Computed effects of sequential mutations in a nanobody against a glyoxalase-like domain protein from Amycolatopsis

The target was a glyoxalase-like domain protein from Amycolatopsis, and the binder was a single-domain antibody (nanobody) of 115 residues. All structures, and all gains, losses and neutral results described here, are computational estimates; none was measured.

Target sequence: MSDGITMFVMETHNWGKTAKFLQRVGFSLDFETDHNSGQLSNGDGAPVFVVEVPENQEPRTAVVVAVPDESVDAELDVVTQFEDTHYGTREMTVRDPDGRIWTLRAPK

Starting binder sequence: EVQLVESGGGLVQAGESLRLSCAASGSISSAKLLGWYRQPPGKQREGVAAILIGGMKVYAESVKGRFAISKANAKNTVYLQMNSLRPEDTAVYYCKVLRGGRSYWGQGTQVTVSS

Predicted structure:
């Protein structure tokens, strides 16, 4: 059974300011790396993983959707086919009709 | 009501390996975070490695490539394999589980790496 939206990945140019913003809104810092990234969450809601990106990269927010397996609709506008990520997950990225990037995460 | 017990710490020489274990008294399969933290002497506690929701693994840059986090759901245990240890890895290592909106911490296990 799919969990639906499992998390958000939020890119930022400034980890510290973004983490403070989220804490002011009511998130708690769950885990922080030593290289400007971490997970924040608020109760039972989907957590946010915040990661710093270079200044020349537009920061995006991606919705991560859990899918039951890698058999997805052939009509999806695929940006990246399912692959192993450096986080140890199986993920695909797709584009919605407005150009937003979504991450589909399958069980490994 | 989840109790965590760390084990596997000790005194080792630089370049050696240790494997830490964190045994949980309840299920870890639905945890939002399964993490290892460390507190070096005279410093603040810092995140070392975590398994996030969906199986996503993250590491501190200082340990990437040397440490590996894993879990065994059937044993309710989280592991930290620490290879190529350095004196700067000396710290008390703590296990953390975030489940049901609550954080649970172990009592810590000392790792000392001599040069």

Residues are numbered sequentially along each chain as shown. The site on the target combined strand residues (among them Met7, Asp30, Phe31, Gln39, Phe49 and Arg105) with loop residues (among them Asp34, Gly43, Asp44, Pro47 and Tyr87). It therefore offered a greasy, partly aromatic surface bordered by acidic groups and exposed backbone.

In the starting model, the binder's second variable loop covered the greasy part: Leu52, Ile53, Met56 and Val58 packed there, with Ala50 against target Phe31. From the first loop, Lys32 reached the backbone of target Gly43 and Gly45, while Leu33 lay on Asp30 and Phe31. From the third, Lys96 bonded to the backbone of Asp30 and Leu98 packed on that residue. Each variant below was compared with the running best, which at first was the starting design.

1. The first variant carried Leu52Asn, in the second variable loop. Leu52 had packed on target Gln39 and Phe49. The predicted interface score for Leu52Asn against the target was worse than that of the running best, which was retained. Asn52 formed a hydrogen bond to Gln39 but no longer packed on Phe49, and neighbouring Ile53 lost its packing on Met7 and its backbone hydrogen bond to Arg105. A likely reason is that a small polar side chain could not replace leucine's greasy contact.

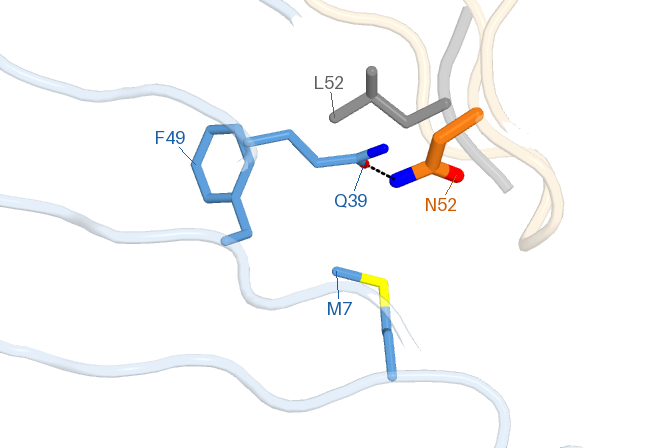
Close-up of Leu52Asn with target residues Met7, Gln39 and Phe49; the old side chain is gray, the new one orange and the target's residues blue. Dashes in these pictures mark polar contacts in a single prediction; the text counts only contacts that most of the models share.

2. The second variant carried Leu98Trp, in the third variable loop, where Leu98 had packed on target Asp30. According to the prediction, Leu98Trp made the binder much worse at holding the target, and the running best did not change. The model gave no dependable placement for Trp98, so its contacts cannot be described. The far larger tryptophan ring may simply have been too bulky for the space leucine had occupied.

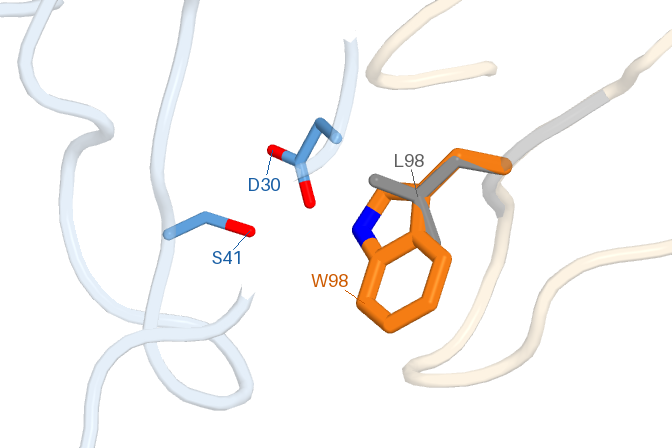
Close-up of Leu98Trp, laid onto the earlier design's pose, with target residues Asp30 and Ser41.

3. The third variant carried Leu52Ile, at the position where leucine packed on target Gln39 and Phe49. With Leu52Ile, binding to the target was predicted to get worse, and Leu52 was kept. Ile52 still packed on both residues, and Met56 gained packing on Arg105. The one unfavourable change was that binder Glu61 came close to target Asp34, placing two negative charges near each other. That may have contributed, but the contacts do not fully explain the loss.

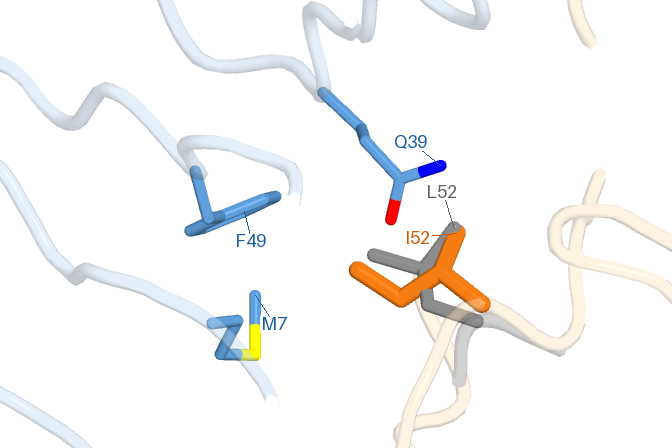
Close-up of Leu52Ile with target residues Met7, Gln39 and Phe49.

4. The fourth variant carried Leu33His, in the first variable loop. Leu33 had packed on target Asp30 and Phe31. Leu33His, compared with the running best, was predicted to reduce affinity for the target strongly, and it was not carried forward. His33 had no reliable modelled position. Histidine is more polar than leucine, which probably suited the contact with Phe31 less well.

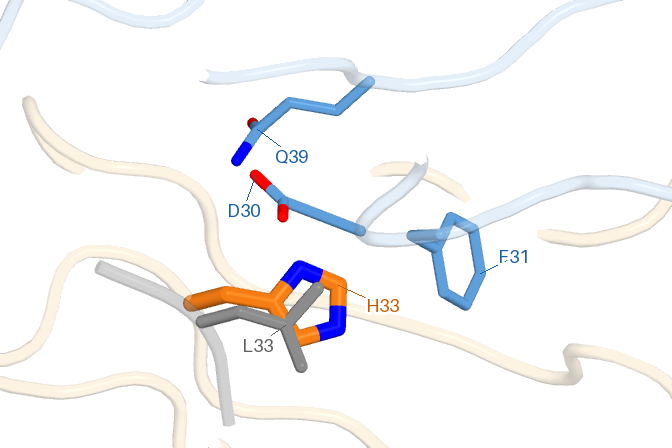
Close-up of Leu33His with target residues Asp30, Phe31 and Gln39.

5. The fifth variant combined Lys32Tyr, in the first loop, with Gly55Gln, in the second. Lys32 had made a backbone hydrogen bond to target Gln39, and its side chain had bonded to the backbone of Gly43 and Gly45. Gly55 had only grazed Tyr87, Gly88 and Thr89. The predicted interface score for Lys32Tyr with Gly55Gln was far worse than that of the running best, which stood. Tyr32 kept the bond to Gln39, packed on Ser41, Asp44, Gly45 and Pro47, and bonded to the backbone of Asp44 and Gly45; Gln55 still made only slight contact. Elsewhere, Lys96 lost its bond to the backbone of Asp30, and Glu61 gained one to His35 while moving close to Asp34. Extra contacts thus did not bring a better prediction. Loss of lysine's positive charge near acidic Asp44 is one possible reason, but the two mutations were not separated.

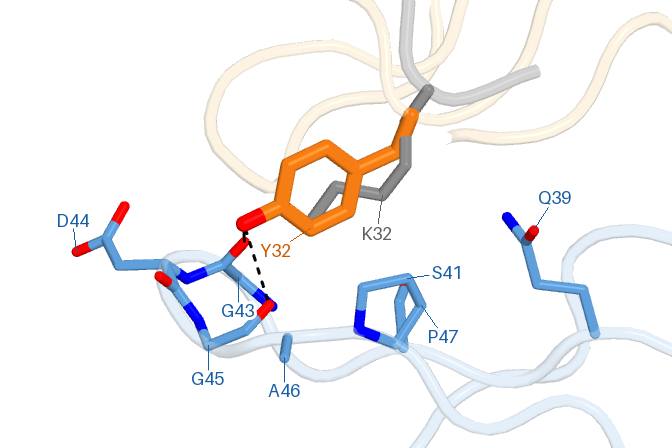
Close-up of Lys32Tyr with target residues Gln39, Ser41, Gly43, Asp44, Gly45, Ala46 and Pro47.

6. The sixth variant combined Lys57Ile, in the second loop, with Gly101Asn, in the third. Lys57 had held target Tyr87 through a backbone-to-backbone hydrogen bond, and Gly101 had made only marginal contact with Asp44. According to the prediction, Lys57Ile with Gly101Asn made the binder better at holding the target, and this double variant became the running best. Ile57 kept the backbone bond to Tyr87, while the Asn101 side chain bonded to the backbone of Gly43. Lys32 now bonded to and packed on Ser41, though it lost its bond to Gly45, and Ile53 lost its packing on Met7. The new polar side chain at position 101 plausibly helped, but the pair was tested together and the gain cannot be assigned to either mutation.

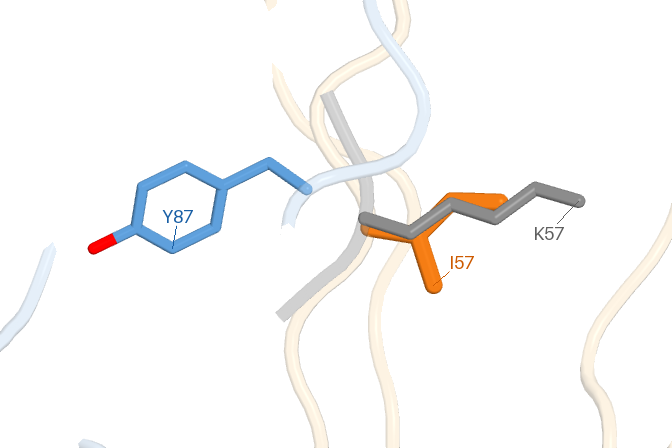
Close-up of Lys57Ile with target residue Tyr87.

7. The seventh variant combined Met56Ser and Leu98Asn. In the running best, Met56 packed on target Met7, Phe49, Tyr87 and Arg105, and Leu98 packed on Asp30. With Met56Ser and Leu98Asn, binding to the target was predicted to get much worse, so both original residues stayed. Neither new side chain was placed with confidence. Both changes replaced a greasy side chain with a smaller polar one, which probably weakened the packing, but their separate effects are unknown.

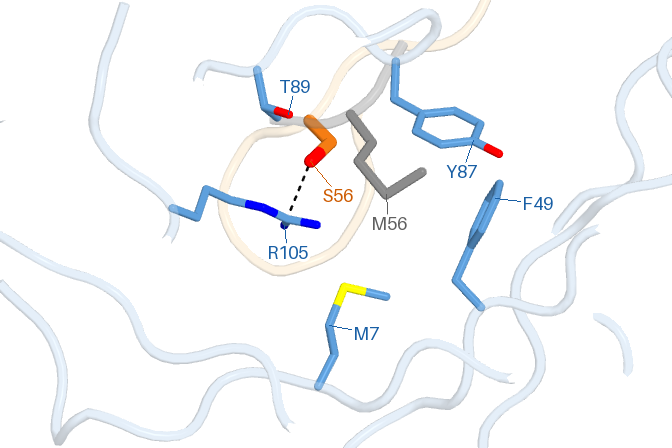
Close-up of Met56Ser with target residues Met7, Phe49, Tyr87, Thr89 and Arg105.

8. The eighth variant combined Leu52Tyr and Gly54Arg, both in the second loop. Leu52 packed on target Gln39 and Phe49, and Gly54 lightly touched Thr89 and Arg105. Leu52Tyr with Gly54Arg, compared with the running best, was predicted to reduce affinity for the target strongly, and was set aside. No trustworthy position emerged for either new side chain. Arg54 would have brought positive charge near target Arg105, a possible source of repulsion, although the bulkier Tyr52 could equally have been responsible.

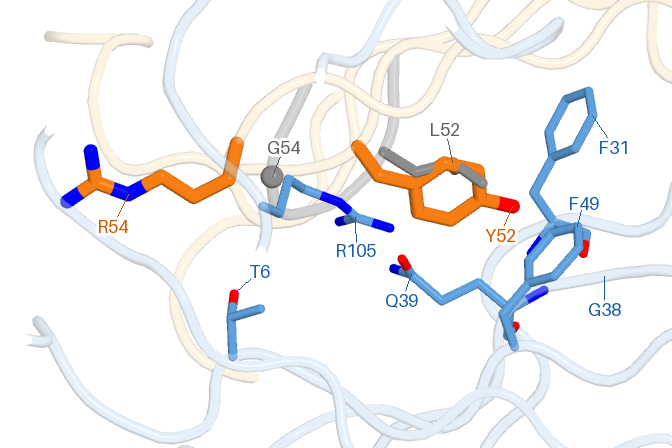
Close-up of Gly54Arg and Leu52Tyr, laid onto the earlier design's pose, with target residues Thr6, Phe31, Gly38, Gln39, Phe49 and Arg105.

9. The ninth variant combined Leu52Arg with Gly54Ala. The residues replaced were again the leucine on target Gln39 and Phe49 and the glycine beside Thr89 and Arg105. The predicted interface score for Leu52Arg with Gly54Ala was far worse than that of the running best, which remained in place. Both new residues lacked a confident modelled position. A charged arginine was probably a poor substitute for leucine beside Phe49, though the contribution of Ala54 was not isolated.

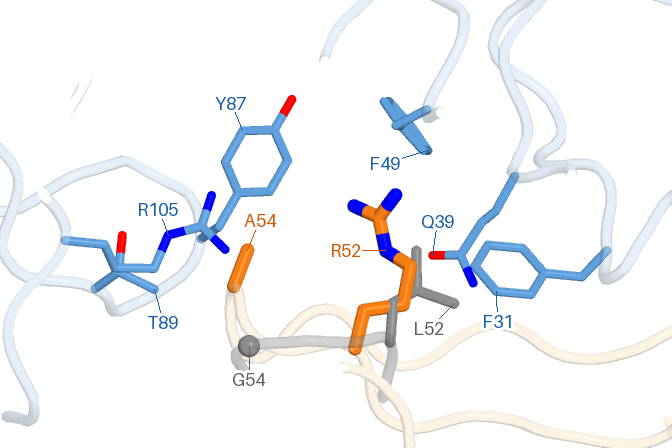
Close-up of Leu52Arg and Gly54Ala with target residues Phe31, Gln39, Phe49, Tyr87, Thr89 and Arg105.

10. The tenth variant paired Leu52Arg with Tyr59Ala. Leu52 made the packing contacts already described, and Tyr59, also in the second loop, only brushed target His35. According to the prediction, Leu52Arg with Tyr59Ala made the binder much worse at holding the target, and the running best was unchanged. Neither Arg52 nor Ala59 could be placed reliably. The result again fits a poor match between a charged side chain and the greasy contact at position 52, but a cost from losing Tyr59 cannot be excluded.

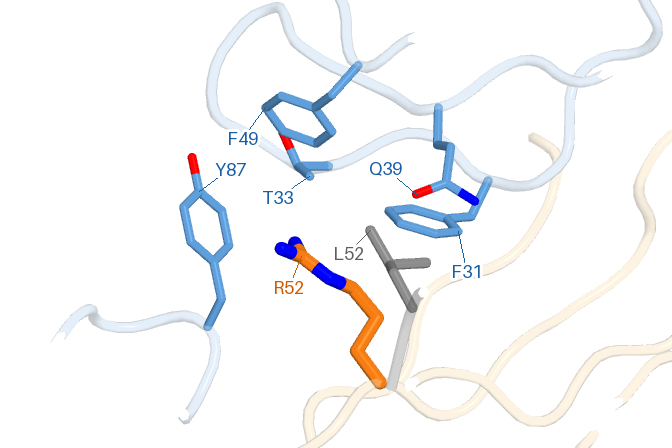
Close-up of Leu52Arg with target residues Phe31, Thr33, Gln39, Phe49 and Tyr87.

11. The eleventh variant carried Ile53Pro, in the second loop. Ile53 had made backbone hydrogen bonds to target Gln39 and Arg105 and had packed on Pro47. With Ile53Pro, binding to the target was predicted to get better, and the variant became the running best. Pro53 packed on both Met7 and Pro47 and kept the backbone bond to Arg105, but not the one to Gln39; Leu33 lost its packing on Asp30. Proline is both greasy and rigid, so it may have suited this contact while limiting the loop's freedom.

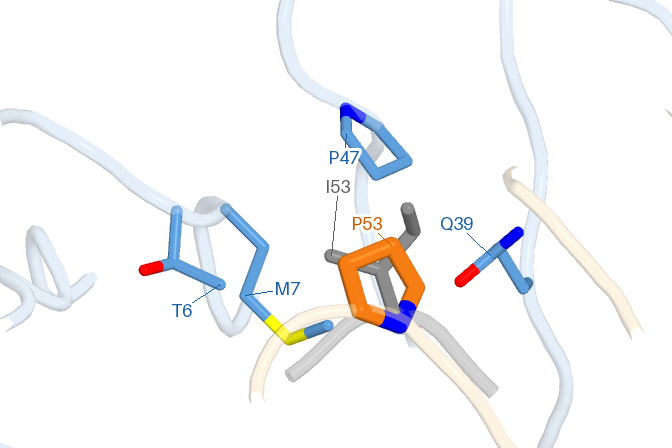
Close-up of Ile53Pro with target residues Thr6, Met7, Gln39 and Pro47.

12. The twelfth variant carried Ala50Met, at the base of the second loop, where Ala50 packed on target Phe31. Ala50Met, compared with the running best, was predicted to reduce affinity for the target strongly, and Ala50 was retained. The model did not settle on a position for Met50. Methionine is also greasy, so its greater size is the likelier problem.

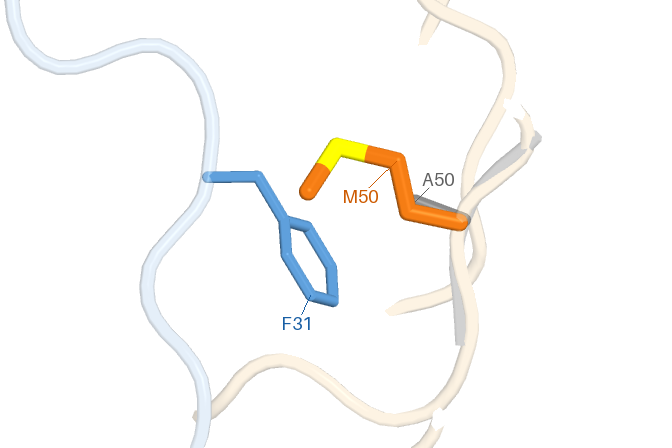
Close-up of Ala50Met, laid onto the earlier design's pose, with target residue Phe31.

13. The thirteenth variant carried Ser30Gly, in the first loop. Ser30 had no steady contact with the target. The predicted interface score for Ser30Gly was about equal to that of the running best, which kept Ser30. Gly30 made no steady contact either, in keeping with a position that lies outside the interface.

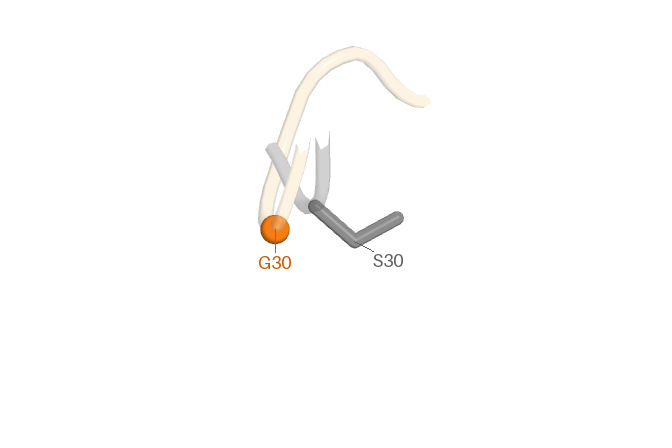
Close-up of Ser30Gly, with no target residue close enough to be drawn.

14. The fourteenth variant carried Met56Leu. Met56 packed on target Met7, Phe49, Tyr87 and Arg105. According to the prediction, Met56Leu made the binder much worse at holding the target, and Met56 was kept. Leu56 had no dependable position. Since leucine is also greasy, loss of greasy character is not the explanation; methionine's longer, unbranched side chain may have matched this surface better.

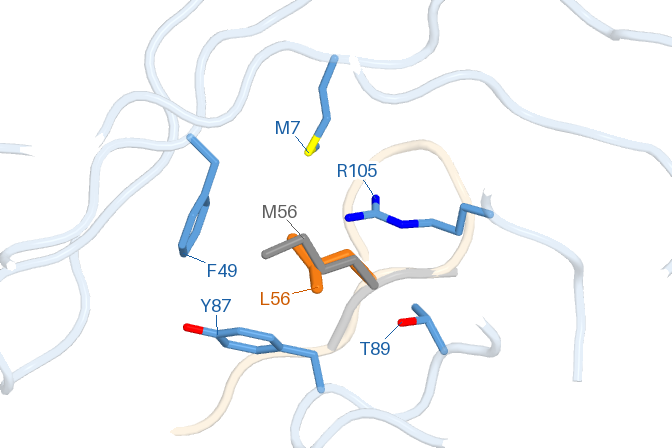
Close-up of Met56Leu with target residues Met7, Phe49, Tyr87, Thr89 and Arg105.

15. The fifteenth variant combined Ser30Gly with Asn101Gly. Ser30 had no steady contact, while the Asn101 side chain bonded to the backbone of target Gly43. With Ser30Gly and Asn101Gly, binding to the target was predicted to stay about where it was, and the running best kept both original residues. Gly101 only skimmed Gly43 and Asp44. Lys32 lost its contacts with Ser41 but packed on Asp44 and bonded to the backbone of Gly45, and Leu33 regained packing on Asp30. These new contacts may have offset the lost ones.

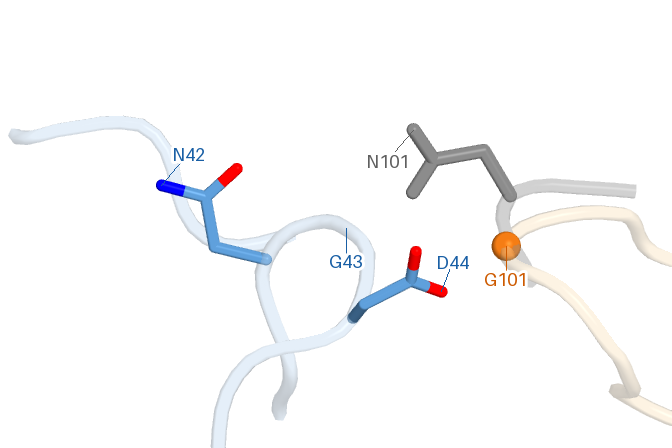
Close-up of Asn101Gly with target residues Asn42, Gly43 and Asp44.

16. The sixteenth variant combined Lys32Ser with Asn101Gly. Lys32 made a backbone hydrogen bond to target Gln39, and its side chain bonded to Ser41 and the backbone of Gly43 and packed on Ser41. Asn101 also bonded to the backbone of Gly43. Lys32Ser with Asn101Gly, compared with the running best, was predicted to reduce affinity for the target, and was not adopted. Ser32 kept only the backbone bond to Gln39, and Gly101 made slight contact. Asn101Gly had cost little alongside Ser30Gly, so the loss of lysine's long, charged side chain is the likelier cause.

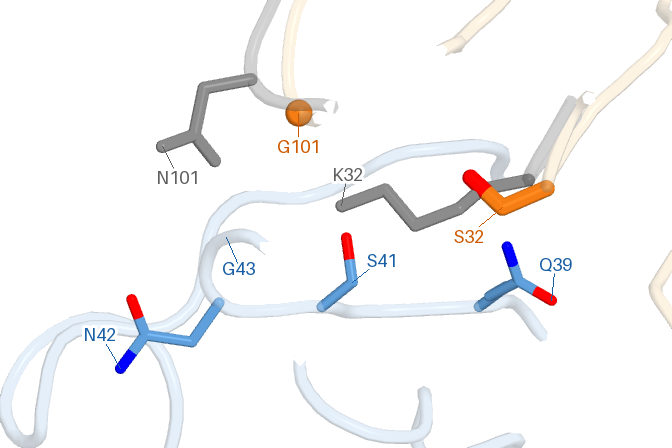
Close-up of Lys32Ser and Asn101Gly with target residues Gln39, Ser41, Asn42 and Gly43.

The overall best was the Ile53Pro variant, which also carried Lys57Ile and Gly101Asn. It was predicted to bind far better than the starting design, with moderate confidence in its modelled interface.

Final binder sequence: EVQLVESGGGLVQAGESLRLSCAASGSISSAKLLGWYRQPPGKQREGVAAILPGGMIVYAESVKGRFAISKANAKNTVYLQMNSLRPEDTAVYYCKVLRGNRSYWGQGTQVTVSS

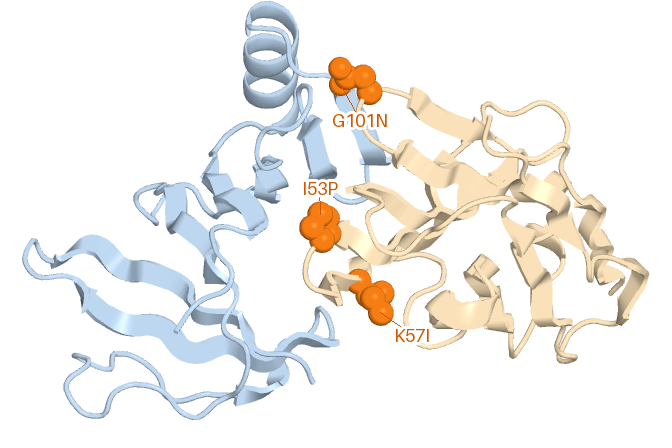
The whole final complex, with the target pale blue, the binder pale orange and the side chains that differ from the start shown as orange spheres.

What this target wants from a binder, as far as the predictions go, is a closely fitted greasy surface on the second variable loop. They favor leucine at position 52, against target Gln39 and Phe49: asparagine and isoleucine were each predicted to be worse, and tyrosine and arginine fared badly in combinations. They favor methionine at 56, where even leucine was a poor substitute, and small alanine at 50, facing Phe31. Proline was preferred to isoleucine at 53, beside Met7 and Pro47.

Around that core, the predictions favor leucine at 33 and 98, with histidine and tryptophan, respectively, to be avoided. Lysine at 32 suits the polar, partly acidic edge near Ser41, Gly43 and Asp44; both replacements did worse, though each was tested with a second mutation. Isoleucine at 57 and asparagine at 101 arrived together in an improved design. Because asparagine could later be removed alongside Ser30Gly at little predicted cost, isoleucine may have mattered more, but this was not tested alone. Position 30 appears free to vary between serine and glycine.

The broader caution is that added bulk, charge or polarity within the greasy core was predicted to be costly, and that more contacts did not guarantee a better result.